# Substitutions in a nanobody against a transposase InsH domain

The target is the transposase InsH N-terminal domain-containing protein from a SAR324 cluster bacterium.

Target sequence: MKGKSPDSSQTSFLLMNGLCEQLNPRHSIYQLSKIIDWESLENDFTRLYSRRGRPAKPVRLMISLLLLKQLHDLSDDQVVEGWIENPYWQLLSGEHELQWSAPVASSDLTHFRKSVLVKRVPRVS

Starting nanobody, numbered sequentially along the chain: EVQLVESGGGLVQPGGSLRLSCAASGGTSSSGIDGWFRQAPGKEREFVAAINESKDKWAYADSVKGRFTISADNSKNTAYLQMNSLKPEDTAVYYCAKLLLIFLFDWGQGTLVTVSS

The predicted pose of the binder on its target:
């Protein structure tokens, strides 16, 4: 009854059946998730917050919540609650499968937002 | 701080064309994403187009595909939205944005586009 190892091939199969395969690719949030260069954004964020380099929370998740908050003019509480109900917002945040619970407490988002405001991104020249 | 100035709006007849510009100033470093959004009276702001020029990627809302073209000129720190075959439902205030980090993501003042006979 021991099935095949879910290492490489099973993991690839599971990823192909996730949110991005089930959601409408014409949706504006879906499209935004594909054109944002998350790797570069995360690298830039880590460089600006050069303590340890060990993120306590996924940077993509936190930035996505702030982006959604700005796009929809929401409070921290509203965007966290909306995230649970919106699979496109979960896709934007880097989730591969539907999530049933809040990804962070709204107070964690508030703290993150305030710490990012204190450290402004310097200009690139 | 980055300041964004939209221009190029105006009154145009259905079927006409306009070219919007978004000039960024204020010295921020941004090789991010240039985006256009719009807000019609009494409606929520909606996505129109975005371009990530460094990755050669772009996206358009379904309502504007085939009619609008976004582009960027990083040497001038300016993004453009070419709007062709305009319809009355395109009437809105158009905003540009730079999507680097949310706290560097400021809306511009907006430029009004009115499409009517």
């Amino acid at each position: 009854m021991k099935g095949k190892s879910p290492d490489s091939s099973q993991t690839s199969f599971l990823l192909m059946n996730g949110l991005c395969e089930q959601l409408n690719p014409r949706h504006s949030i879906y499209q935004l998730s594909k054109i944002i260069d998350w790797e570069s954004l995360e690298n830039d964020f880590t460089r600006l917050y050069s303590r340890r380099g060990r993120p306590a929370k996924p940077v993509r998740l936190m930035i996505s919540l702030l982006l959604l908050k700005q796009l929809h003019d929401l409070s921290d509480d509203q965007v966290v609650e909306g995230w649970i109900e919106n699979p496109y917002w979960q896709l934007l945040s880097g989730e591969h499968e539907l999530q049933w619970s809040a990804p962070v407490a709204s107070s964690d988002l508030t703290h993150f937002r305030k710490s990012v405001l204190v450290k402004r991104v310097p200009r690139v020249s | 701080e980055v300041q964004l100035v939209e221009s190029g709006g105006g009154l145009v007849q259905p079927g006409g064309s306009l070219r919007l510009s978004c000039a960024a100033s204020g010295g921020t470093s941004s090789s991010g994403i240039d985006g256009w959004f719009r807000q019609a009276p009494g409606k929520e702001r909606e996505f129109v187009a975005a371009i990530n020029e460094s990755k050669d990627k772009w996206a358009y809302a379904d309502s504007v595909k085939g009619r609008f073209t976004i582009s960027a000129d990083n040497s001038k720190n300016t993004a453009y939205l070419q709007m062709n075959s305009l319809k009355p439902e395109d009437t809105a205030v158009y905003y540009c944005a730079k999507l680097l980090l949310i706290f560097l993501f400021d809306w511009g003042q907006g430029t009004l586009v009115t499409v009517s006979s």

The structures and binding effects described here are plausible, but they are computed, not measured.

## CDR3 and the helix around target L67

The first mutant is L104W/F105N. In the starting nanobody, which serves as the reference, L104 grazes target R120 and F105 rests against target Q70. Predicted affinity is lower. The binder shifts, W104 meets target L67, and both new residues form backbone hydrogen bonds to Q70. Polar asparagine may replace the ring poorly, but the two effects cannot be separated.

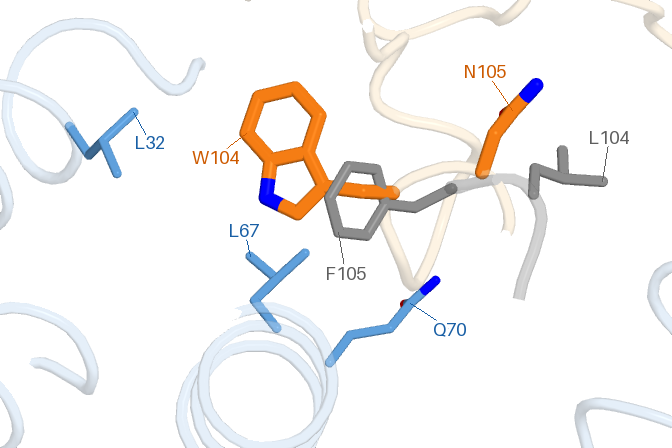
L104W/F105N near target L32, L67 and Q70, with the old binder overlaid on the new pose, old side chains gray, new ones orange and target residues blue. Each close-up shows one of several predicted models, with close polar atoms joined by dashes; a bond that most other predictions lack is treated as absent in the text.

I102G/F103S changes the adjacent pair, where I102 touches target L66 and L67 and F103 touches target V116. It is predicted to be strongly deleterious. In the shifted pose, G102 only brushes target L117 and R120, and S103 has no steady partner. Such small residues probably leave this nonpolar surface uncovered.

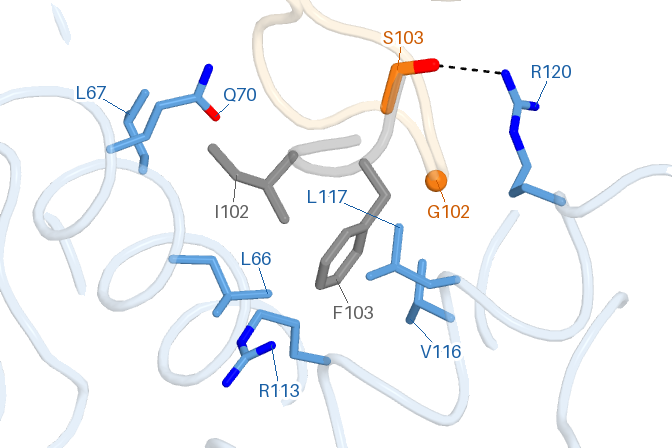
I102G/F103S with target L66, L67, V116, L117 and R120.

## Nonpolar surfaces facing CDR1 and CDR3

I33F alters a CDR1 residue that lies against target I35 and I36. Predicted affinity is higher, and this mutant becomes the reference. F33 keeps both partners and adds target L32, suggesting that the broad ring covers the patch more fully. The pose adjusts, bringing binder S31 against target L41 and binder A50 against target I35.

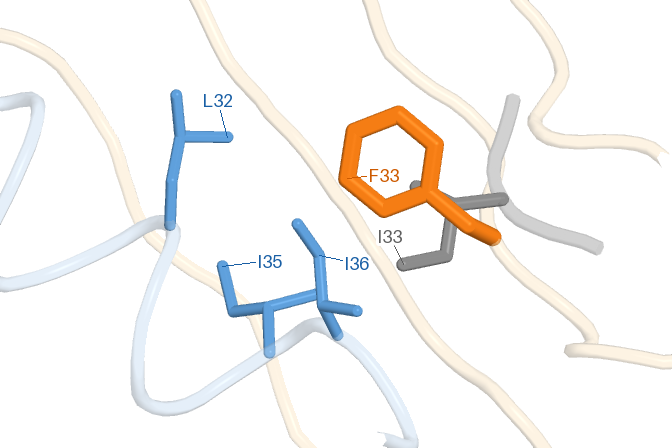
I33F beside target L32, I35 and I36.

F105L replaces a CDR3 ring that now spans target L67, Q70 and L71. By the model, this mutant is less likely to bind. L105 keeps the backbone hydrogen bond to Q70 but leans on target L66 instead, and binder F103 loses target F45 and I63. Leucine is also hydrophobic, so the ring's size and shape probably matter.

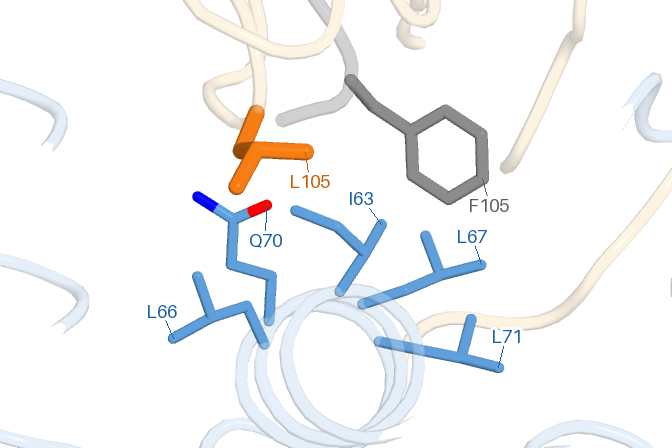
F105L among target I63, L66, L67, Q70 and L71.

## CDR1 and CDR2 around target I35

In CDR2, W58I replaces a tryptophan that only skims target Q31 and I35. Predicted affinity is much lower. I58 still grazes I35, but the binder moves, A50 loses that contact, and N52 loses its hydrogen bond to the I35 backbone. Direct contacts at position 58 explain little, so the effect may be indirect.

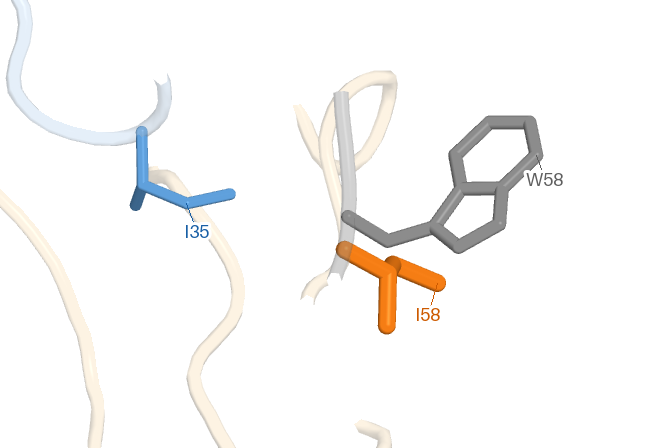
W58I beside target I35.

S30Y/A59L involves both loops. Binder S30 hydrogen-bonds to target D44 and, through its backbone, to S40, while binder A59 sits against target Q31 and I35. The pair is predicted to be highly deleterious. In the altered pose, Y30 makes neither bond and L59 retains only Q31. Either larger side chain might disturb a close fit.

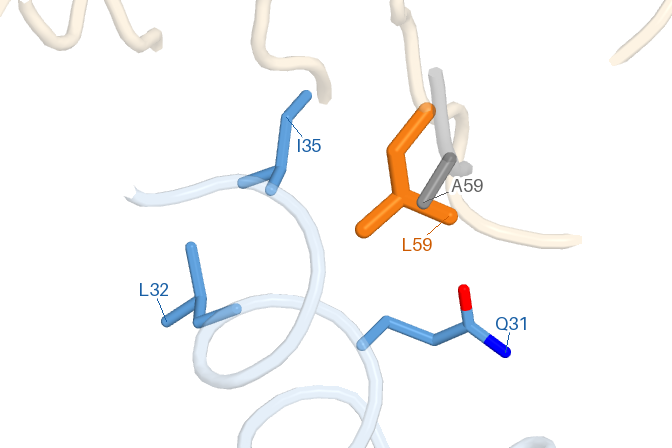
A59L with target Q31, L32 and I35.

F33M exchanges the ring covering target L32, I35 and I36 for a flexible chain. The model makes this mutant far less likely to bind. M33 touches the same residues, yet the pose shifts, and binder S30, S31 and A50 lose contacts with target D44, L41 and I35, respectively. The rigid ring may help position its neighbours.

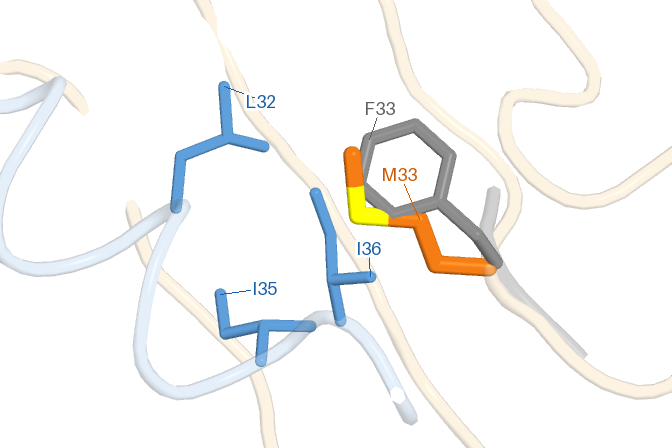
F33M against target L32, I35 and I36.

## The polar rim and the CDR3 contacts

S30R/F105L changes the serine bonded to target S40 and D44 and the ring lying across target L67, Q70 and L71. Predicted affinity is lower. The binder shifts, R30 finds no stable partner, and L105 keeps only its backbone bond to Q70. A new salt bridge from binder R45 to target D73 apparently cannot compensate. Since F105L alone is also unfavourable, the share due to S30R is unclear.

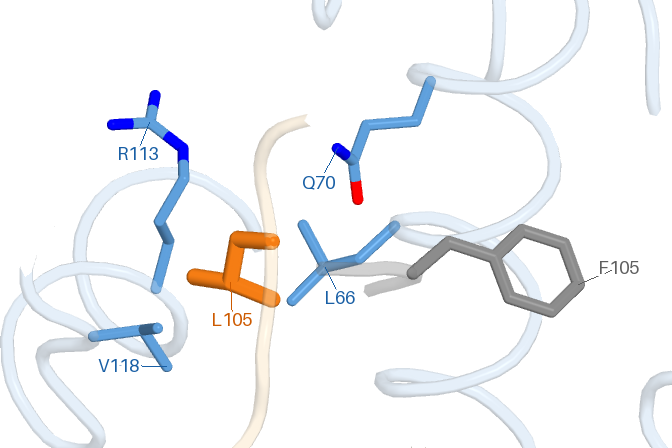
F105L near target L66, Q70, R113 and V118, with the old binder overlaid on the new pose.

W58T revisits the tryptophan at the fringe of target Q31 and I35. It is predicted to be neutral, and the I33F design remains the reference. T58 grazes I35, binder K55 gains hydrogen bonds to the target backbone at K34 and I36, and binder A59 loses I35. Gains may offset losses, though the contacts do not establish why threonine is tolerated and isoleucine is not.

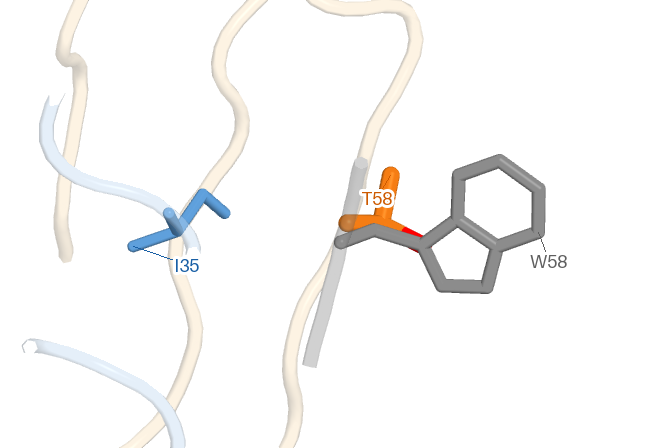
W58T beside target I35.

K55R/K57D replaces two CDR2 lysines: K55 lies against target D37, and K57 hydrogen-bonds to the backbone of target K34. Predicted affinity is essentially unchanged, and neither substitution is kept. R55 forms a salt bridge with D37, while D57 gives up the hydrogen bond and touches target I35. The effects may cancel.

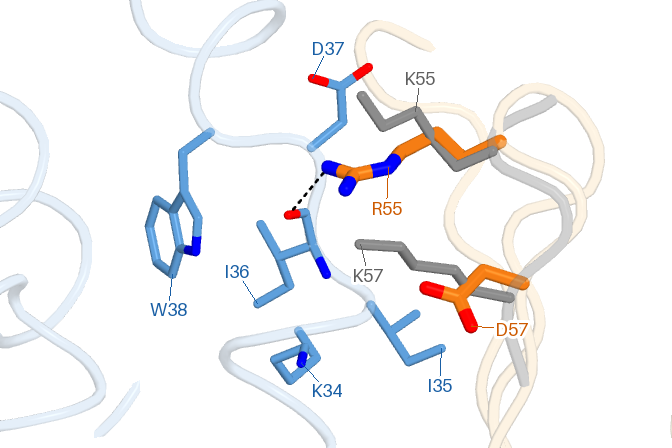
K55R/K57D along target K34, I35, I36, D37 and W38.

I102L/F105L places two leucines in CDR3, where I102 currently contacts target R120 and F105 covers target L67, Q70 and L71. The combination is predicted to be deleterious. L102 reaches target I63 and V116, L105 moves to target L66, and binder F103 loses target F45 and I63. This resembles F105L alone, so I102L may contribute little.

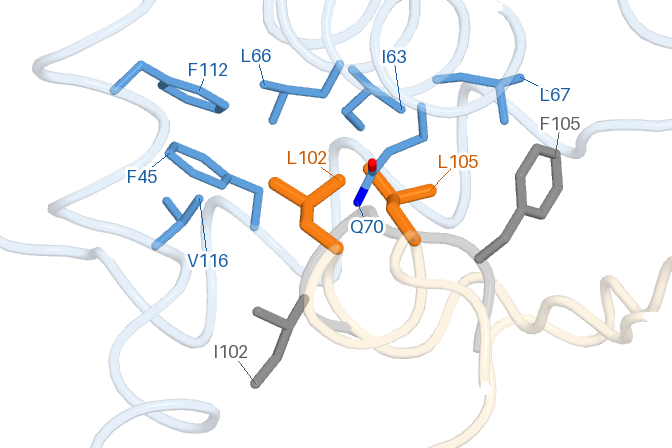
I102L/F105L among target F45, I63, L66, L67, Q70 and V116.

K57R/L101D changes the lysine bonded to the target K34 backbone and a CDR3 leucine touching target L48. This mutant is more likely to bind, by the model, and becomes the reference. R57 keeps the hydrogen bond and adds target I35, while D101 forms salt bridges with target R120 and R123. As the pose shifts, binder I102 settles against target L41, D44 and F45. Pairing a carboxylate with arginines plausibly helps, but neither substitution is tested alone.

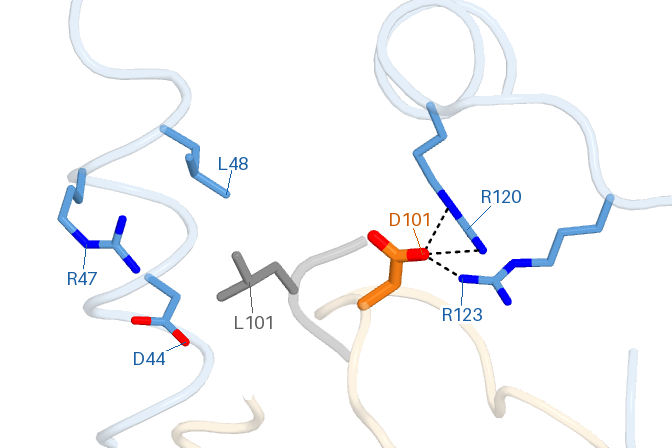
L101D with target D44, R47, L48, R120 and R123.

## Contacts near target D37, Q70 and I35

In K55R/W58T, the lysine being replaced has a salt bridge to target D37, and the tryptophan brushes target I35. Predicted affinity is far lower. T58 still grazes I35, but the pose changes, R55 has no steady contact, and binder N52 loses its bond to the I35 backbone. Both substitutions appear in earlier neutral mutants, so their effect may depend on the pairing or on the new reference.

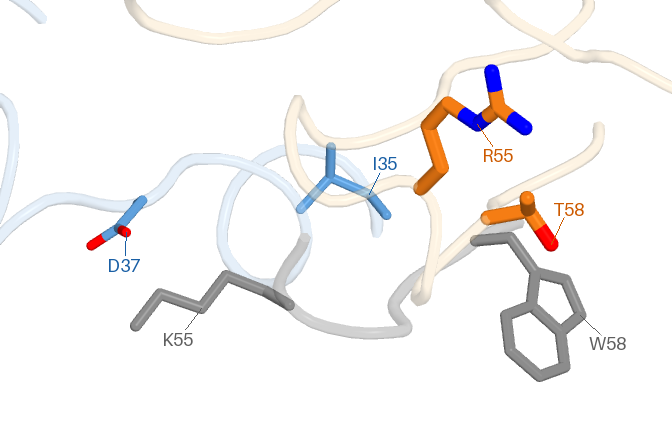
K55R/W58T near target I35 and D37.

F105L is next made in this reference, where the ring again spans target L67, Q70 and L71. It is predicted to be strongly deleterious. L105 retains L67 and the backbone bond but no longer lies against Q70 or L71. With no other contact changes, reduced coverage of this helix is the likely cause.

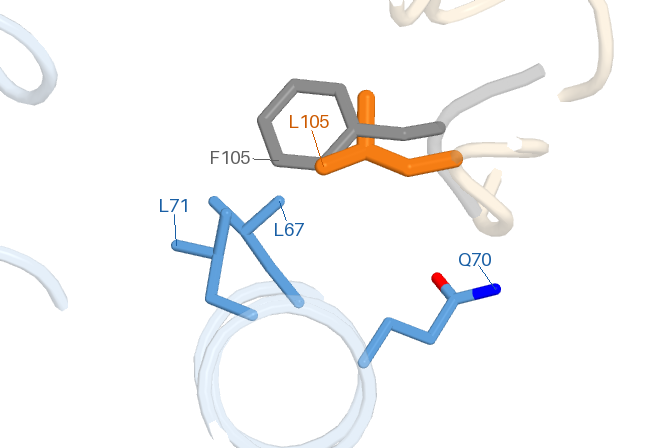
F105L against target L67, Q70 and L71.

F33A/A50W redistributes bulk between binder F33, which covers target L32, I35 and I36, and binder A50, which touches I35. By the model, binding is much less likely. A33 makes no steady contact, W50 reaches only I35, and the shifted binder loses hydrogen bonds from S30 and R57. A ring at position 50 apparently cannot stand in for one at 33, and may itself crowd the site.

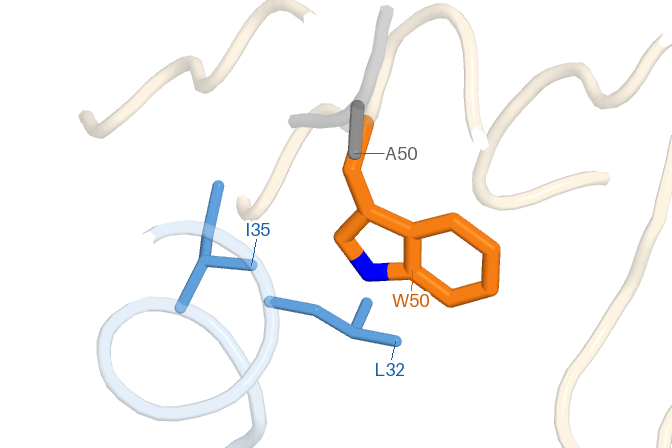
A50W beside target L32 and I35.

## The whole interface

The best design carries I33F/K57R/L101D, with much higher predicted affinity than the start and a confidently modelled interface.

Final sequence: EVQLVESGGGLVQPGGSLRLSCAASGGTSSSGFDGWFRQAPGKEREFVAAINESKDRWAYADSVKGRFTISADNSKNTAYLQMNSLKPEDTAVYYCAKLLDIFLFDWGQGTLVTVSS

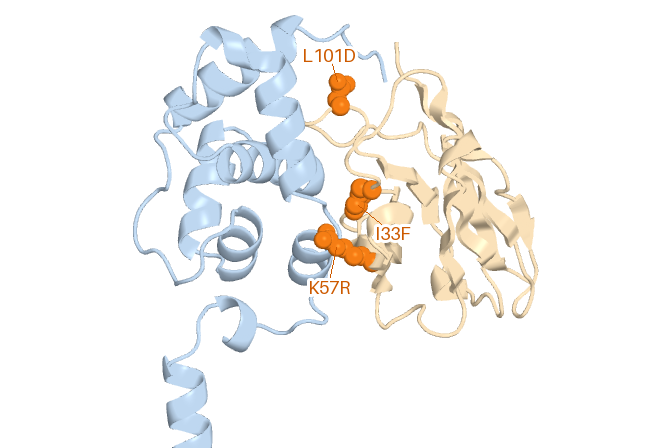
The final complex, with the target pale blue, the binder pale orange and the I33F/K57R/L101D side chains as orange spheres.

The predictions favour aromatic rings on this target's nonpolar surfaces. Binder F33 covers target L32, I35 and I36, and binder F105 covers target L67, Q70 and L71; single substitutions support phenylalanine at both positions. Binder F103 nestles among target F45, Y49, I63, L66, F112 and V116, although the case for hydrophobic bulk there and at 102 rests on a double mutant.

Around these rings, the favoured design matches charges: binder D101 with target R120 and R123, binder K55 with target D37, and binder D62 with target R26. Binder S30, N52 and R57 supply hydrogen bonds.

The predictions argue against replacing the rings at 33 and 105 with aliphatic chains, or shrinking 102 and 103 together. Less certainly, they favour keeping binder positions 30, 50 and 59 small. Position 58 also calls for caution, since a residue that scarcely meets the target can still change the modelled pose.